The target, an anti-sigma factor antagonist: MHIRGDHAELTVGGSLDVRSAADARTVLHSALDEGAGDLVLDLSDLAALDATGLGVIMGAHRQAGRCGRRLVLRNVPPQMQRLLVATRLHRILAIEGGIRATPL

The starting binder, a nanobody: EVQLVESGGGVVQPGGSLRLSCAASGFTISSANMYWYRQAAGIERELIASITSAGATLYVDSVKGRFTISRDNSENTMYLQMNSLRAEDTGLYYCAKTPPDRFLFGGNGDKEIEVWGQGTLVTVSS

In silico complex, binder last:
Amino acid sequence: MHIRGDHAELTVGGSLDVRSAADARTVLHSALDEGAGDLVLDLSDLAALDATGLGVIMGAHRQAGRCGRRLVLRNVPPQMQRLLVATRLHRILAIEGGIRATPL
Amino acid sequence: EVQLVESGGGVVQPGGSLRLSCAASGFTISSANMYWYRQAAGIERELIASITSAGATLYVDSVKGRFTISRDNSENTMYLQMNSLRAEDTGLYYCAKTPPDRFLFGGNGDKEIEVWGQGTLVTVSS
Repeated sequence: MHIRGDHAELTVGGSLDVRSAADARTVLHSALDEGAGDLVLDLSDLAALDATGLGVIMGAHRQAGRCGRRLVLRNVPPQMQRLLVATRLHRILAIEGGIRATPL
Repeated sequence: EVQLVESGGGVVQPGGSLRLSCAASGFTISSANMYWYRQAAGIERELIASITSAGATLYVDSVKGRFTISRDNSENTMYLQMNSLRAEDTGLYYCAKTPPDRFLFGGNGDKEIEVWGQGTLVTVSS
């Protein structure tokens, strides 16, 4: 798992899962605490995501709200899009450009 | 004008400990995200530990539980406490910083680094 960017935009790549969740929370929390406005997560390099990794995204969403900011997802991979639709989290999370409805 | 100077490297036996120092000048370390890299012979530099401007710490799996990054803001100095050293920890150790507001974790991220130190050599050998 790798993360790089600034307070306004982070690129997340590799696997966001039970093994990387704690580190991902730490970086996202730091970025959210030190900036203002939207935080964009660019997911174009994301290779794998599990339920724990989705929990990290939801935790960041809630933390953004507490900081007066908004978490926005960019370039969500197709498999993650399907998971968001299946869990109805696409109705809660802000997704740049929306989501394509794809049957699982 | 912005400089990072590492010290504290040396020769140590397996299972031993060392503390590396990174003295910063030309900026305040509490305002920056700071990093430790290491480079074994014939291998690209590896990012091993990070401390964010807020003081949060991050480690790669190969050093978790053995290495501790910290800083002393009054001395403008970052540290790496290395315990339970292994032969594979042998290498040249660099401290580094990104530009203000840049975050980096995982992968190498060498191209994101604005300033490198000159490195301090750690040799773990019996």

The site spans the target's N-terminal strand and loop, Met1 to His7, and a helical stretch from Asp23 to Glu34. In the binder's CDR3 loop, Phe103 and Phe105 form backbone hydrogen bonds with target Gly5 and Ile3 and also reach the helix. CDR2 lies along that helix, and framework Lys64 forms a salt bridge with target Asp23. Numbering is sequential along each chain and follows no antibody scheme.

All structures and binding outcomes here are computed, and none has been tested by experiment. Each round makes its swaps in the parent, the best design so far.

Q: Binder Asp101 hydrogen-bonds to target His7, and binder Arg102 rests against target Gly5. Does swapping Asp101 to Asn and Arg102 to Lys reduce affinity?

A: No, predicted affinity stays about the same, and the parent is kept. Asn101 lies against target Asp6 and His7 without the hydrogen bond, Lys102 only grazes Gly5, and binder Phe103 gains contact with target Glu34. The lost bond may be worth little, or the new contacts may offset it.

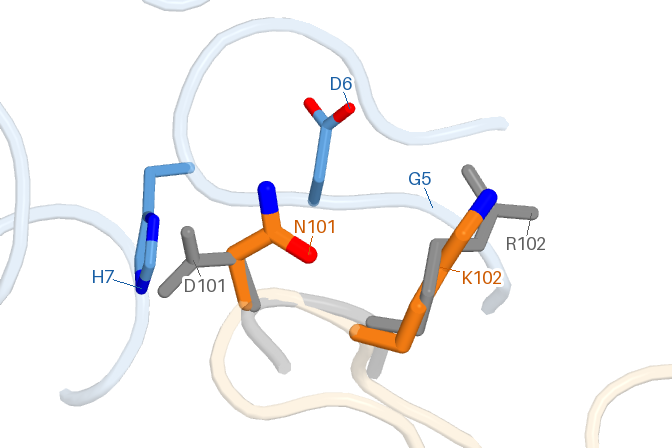
Asp101 to Asn and Arg102 to Lys, with old side chains gray, new ones orange, and target Gly5, Asp6 and His7 blue. In every panel, a dashed line is a polar contact in that particular model; only those that persist from model to model count as bonds in the text.

Q: In CDR2, Thr52 just brushes target Ser30. Does Thr52 to Phe improve recognition of the target?

A: No, predicted recognition worsens sharply, and the swap is dropped. No reliable bound arrangement emerges. Possibly this parent leaves too little room for a ring beside the helix.

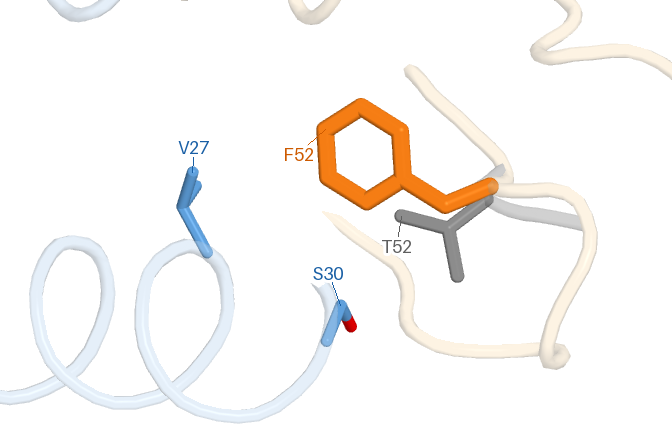
Thr52 to Phe, overlaid on the parent's pose, with target Val27 and Ser30.

Q: Besides its backbone bond, binder Phe103 touches target Asp6, His7, Ser30 and Ala31, while binder Leu104 skims target Ile3 and Arg4. What is the predicted consequence of Phe103 to Glu with Leu104 to Met?

A: Decline. It is a large one, with no dependable model of the complex, so the parent stays. Putting a charge where an aromatic ring nestles is a likely cost, though the two swaps cannot be separated.

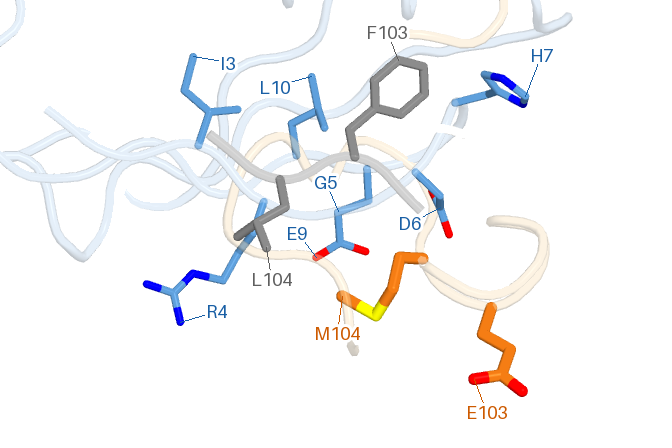
Phe103 to Glu and Leu104 to Met, overlaid on the parent's pose, with target Ile3 through His7.

Q: If the parent acquires Asp101 to Gly, replacing the CDR3 side chain that bonds to and leans on target His7, which way would binding move?

A: Upward, by prediction, and this variant becomes the parent. Gly101 only lightly touches target Gly5, Asp6, His7 and Glu34, so its contacts do not explain the gain. Glycine's flexibility, or the absence of an acid near Asp6 and Glu34, may let the loop settle better.

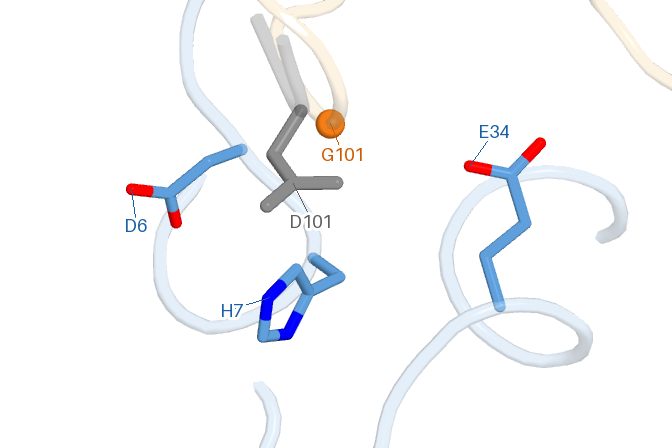
Asp101 to Gly, with target Asp6, His7 and Glu34.

Q: Binder Phe103 now sits against target Asp6, Val27, Ser30 and Ala31, still bonded to Gly5. Would a Phe103 to Met variant outcompete the parent?

A: No, it is predicted to lose by a wide margin, and Phe103 stays. The variant cannot be placed on the target with any certainty. Methionine is hydrophobic too, so this lone swap suggests that the ring's breadth and rigidity matter between strand and helix.

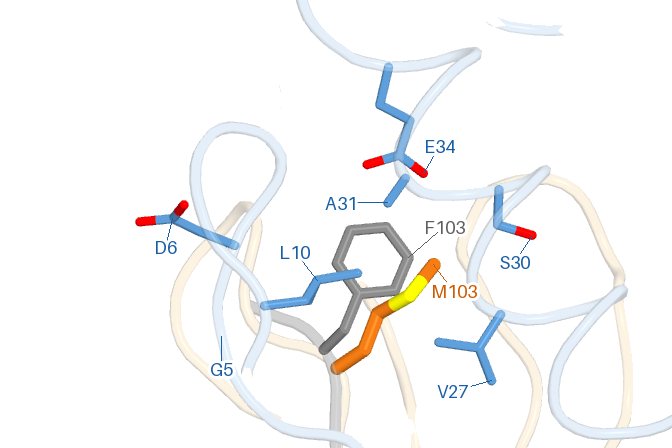
Phe103 to Met, overlaid on the parent's pose, with target Gly5, Asp6, Val27, Ser30 and Ala31.

Q: Binder Leu104 rests on target Arg4, and binder Phe105 contacts target Met1, Asp23 and Val27 while its backbone pairs with Ile3. Is Leu104 to Asp with Phe105 to Leu an upgrade or a downgrade?

A: A steep predicted downgrade, and neither swap is kept. The binding mode becomes uncertain. Leucine may underfill the ring's space, or aspartate may unsettle the loop despite the positive Arg4 nearby. Either or both could be responsible.

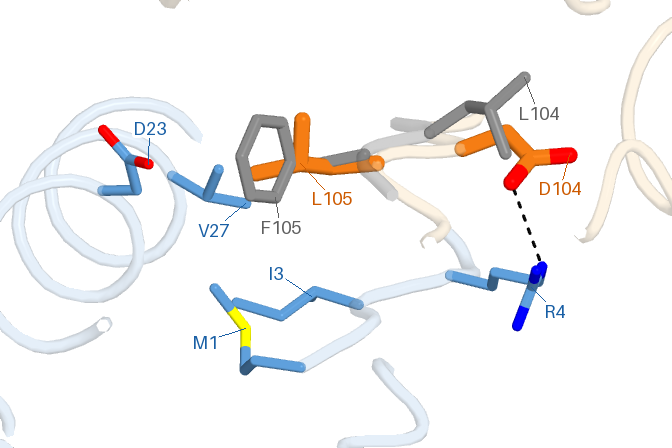
Leu104 to Asp and Phe105 to Leu, with target Met1, Ile3, Arg4, Asp23 and Val27.

Q: Binder Thr52 grazes target Ser30, and binder Phe103 spans from target Gly5 and Asp6 to the helix. Does Thr52 to Val with Phe103 to Leu reduce affinity?

A: Yes, predicted affinity falls greatly, and the parent stands. There is no trustworthy complex to inspect. Losing the ring is a reasonable suspect, given the methionine result, but Val52 may contribute.

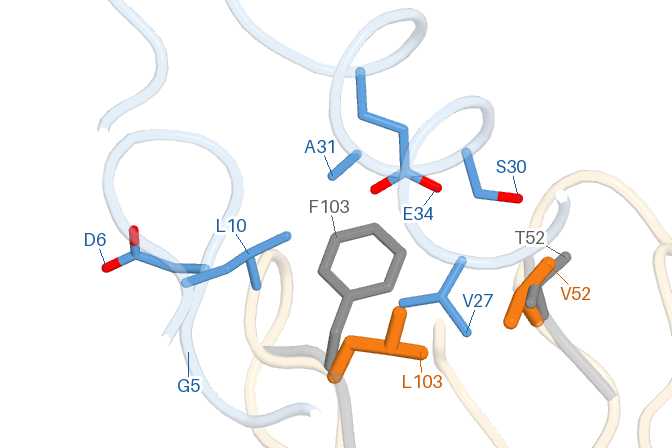
Thr52 to Val and Phe103 to Leu, overlaid on the parent's pose, with target Gly5, Asp6, Val27, Ser30 and Ala31.

Q: In CDR3, the backbone of Gly106 hydrogen-bonds to target Arg4. Does Gly106 to Arg confer improved recognition?

A: No, modelled recognition is far worse, so glycine remains. The variant finds no convincing position on the target. A long, positive side chain could crowd the strand and repel Arg4, or the loop may need a bend that glycine allows.

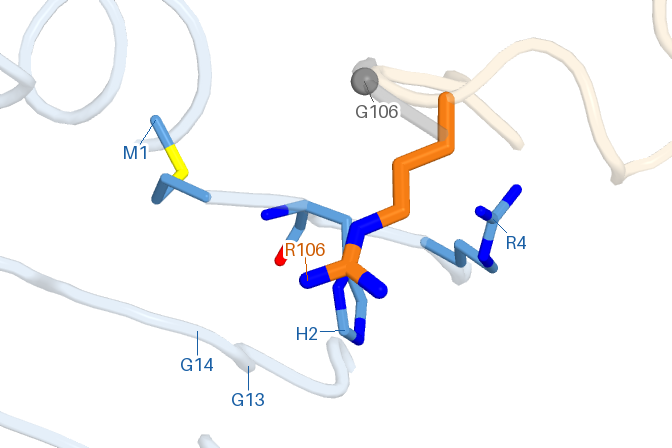
Gly106 to Arg, overlaid on the parent's pose, with target Met1, His2, Arg4, Gly13 and Gly14.

Q: Ala54 in CDR2 scarcely reaches target Glu34, and Leu104 in CDR3 lies against target Arg4. What verdict describes the predicted effect of Ala54 to Asn with Leu104 to Val?

A: Improvement. Both swaps pass into the parent. Asn54 hydrogen-bonds to target Ser30 and Asp33, and Val104 keeps the Arg4 contact. Elsewhere in the binder, Thr52 settles against Ser30 and Phe105 gains a backbone bond to Arg4, while Arg102 loses a salt bridge with target Asp6. An amide suits this polar end of the helix and may explain the gain, although neither swap is tested alone.

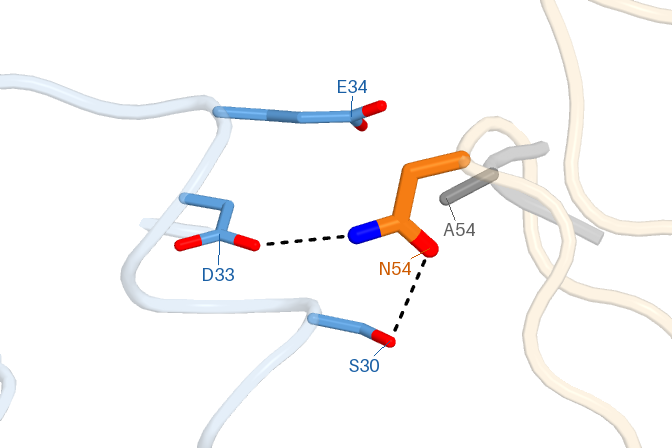
Ala54 to Asn, with target Ser30, Asp33 and Glu34.

Q: Binder Thr52 now presses on target Ser30 and hydrogen-bonds to it. Supposing this parent acquires Thr52 to Phe, which direction would binding take?

A: Upward, the prediction says, making this the new parent. Phe52 gives up the hydrogen bond but covers target Val27 and Ser30. Binder Leu58 loses contact with Val27, and binder Glu112 meets target Arg4. The ring probably benefits from Val27's nonpolar surface. The same swap fares far worse in the starting design, so its value apparently depends on one or more of the changes at 54, 101 and 104.

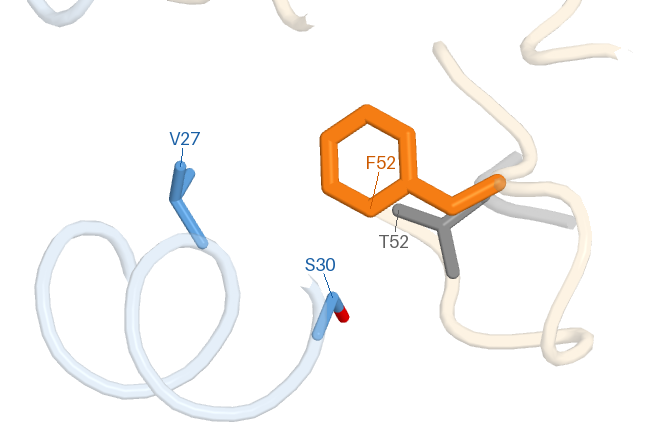
Thr52 to Phe, with target Val27 and Ser30.

Q: Ala56 in CDR2 skims target Thr26 and Ser30, while binder Phe103 bonds to target Gly5 and contacts Asp6, Ser30 and Ala31. Would Ala56 to Gly with Phe103 to Ile outcompete the parent?

A: No, it would be expected to lose, and it is set aside. Ile103 keeps the backbone bond and Ala31 and reaches target Leu10, but lets go of Asp6 and Ser30. Binder Phe52, Asn54 and Phe105 add contacts with target Thr26, Asp33 and Ile3, respectively. A branched side chain may cover this site less well than a flat ring, though Gly56 could also loosen CDR2.

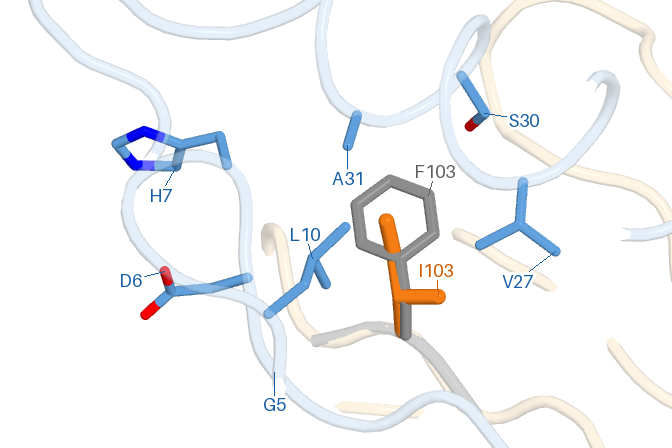
Phe103 to Ile, with target Gly5, Asp6, Leu10, Ser30 and Ala31.

Q: Pro100 in CDR3 makes no lasting contact with the target. For binding, is Pro100 to Lys an upgrade or a downgrade?

A: Neither; it is a predicted sideways move, and the parent is unchanged. Lys100 does not engage the target either, which probably explains the indifference, although binder Phe105 gains packing against target Ile3.

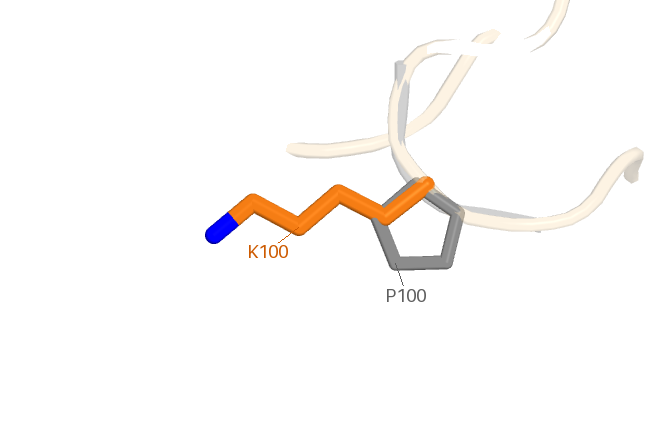
Pro100 to Lys, with no target residue near enough to draw.

Q: In CDR2, Leu58 lies against target Asp23 and Thr26. Does Leu58 to Asn lower the binder's affinity?

A: Yes, it lowers the computed affinity, so leucine stays. Asn58 hydrogen-bonds to Asp23 and still touches Thr26. Binder Phe52 and Phe103 pick up target Thr26 and Val27, respectively, while binder Glu112 leaves target Arg4. The new bond may not repay the cost of losing nonpolar packing and drawing an amide out of water.

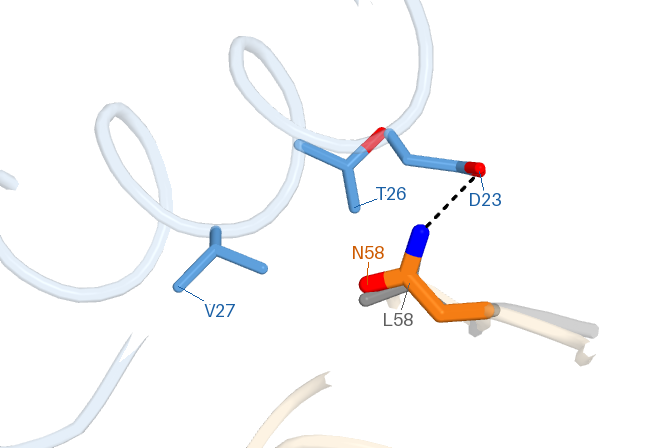
Leu58 to Asn, with target Asp23, Thr26 and Val27.

Q: Tyr59 in CDR2 makes only glancing contact with target Asp23. Does Tyr59 to Phe bring better recognition?

A: No; predicted recognition is essentially unaffected, and the swap is not carried forward. Phe59 has no consistent contact with the target, suggesting that the tyrosine hydroxyl adds little.

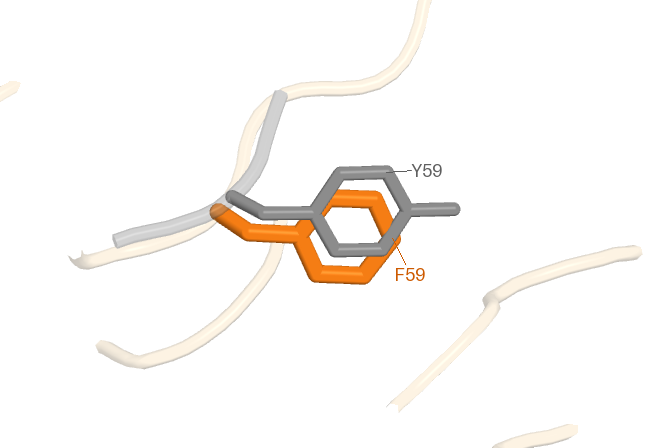
Tyr59 to Phe, with no target residue close enough to show.

Q: With binder Leu58 resting on target Asp23 and Thr26, what verdict gives the predicted consequence of Leu58 to Val?

A: None. The two are about level, and the parent is retained. Val58 holds the same contacts, and binder Phe105 adds packing with target Ile3. A smaller aliphatic side chain seems sufficient for this patch.

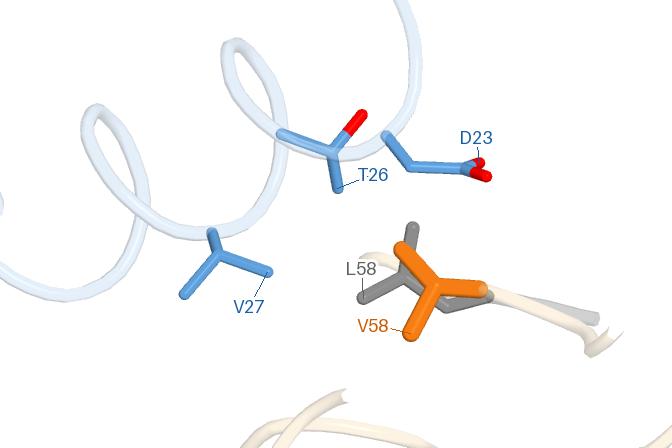
Leu58 to Val, with target Asp23, Thr26 and Val27.

Q: If the parent instead takes Leu58 to Tyr, at that same contact with target Asp23 and Thr26, where would binding go?

A: Far downward, as modelled, and leucine is kept. No credible docked structure results. Since leucine and valine both fit, tyrosine's ring is probably too bulky to lie against the helix here.

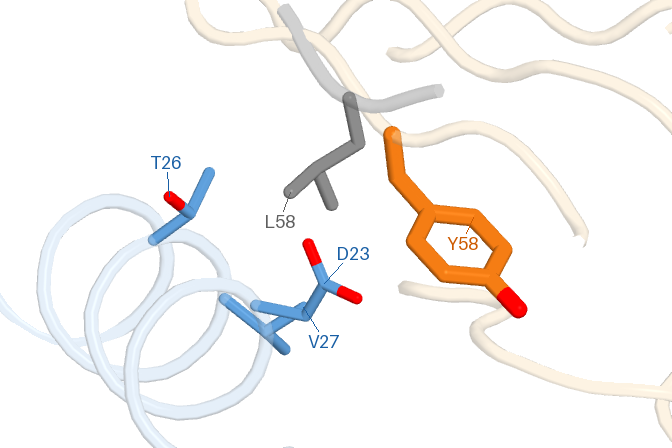
Leu58 to Tyr, with target Asp23, Thr26 and Val27.

The best design overall carries Thr52 to Phe, Ala54 to Asn, Asp101 to Gly and Leu104 to Val. It is predicted to bind far better than the start, and its interface is modelled with confidence.

Its sequence: EVQLVESGGGVVQPGGSLRLSCAASGFTISSANMYWYRQAAGIERELIASIFSNGATLYVDSVKGRFTISRDNSENTMYLQMNSLRAEDTGLYYCAKTPPGRFVFGGNGDKEIEVWGQGTLVTVSS

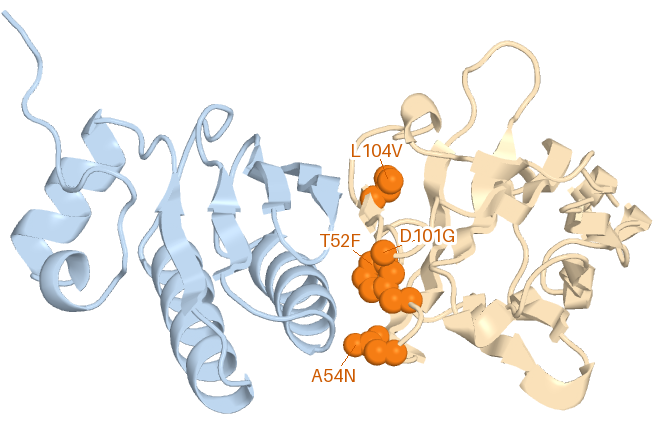
The whole final complex, with the target pale blue, the binder pale orange, and side chains that differ from the start as orange spheres.

Q: What does this target want from a binder?

A: The predictions favor a CDR3 that pairs its backbone with target Ile3 and Gly5 and sets phenylalanines between strand and helix. The evidence is firmest for Phe103, since Phe105 is only changed alongside its neighbor. They also favor glycine at binder positions 101 and 106, and accept valine or leucine at 104, against target Arg4. Positions 59 and 100 tolerate the swaps tried.

Along the helix, they favor a modest aliphatic side chain at binder position 58, Asn54 within bonding reach of target Ser30 and Asp33, and Phe52 over target Val27, though that ring helps only in the parent carrying the other kept swaps. Binder Ser53 and Lys64 keep polar links to target Glu34 and Asp23, but their importance is untested. The predictions argue against replacing either CDR3 phenylalanine, putting arginine at 106, or putting a polar amide or bulky ring at 58.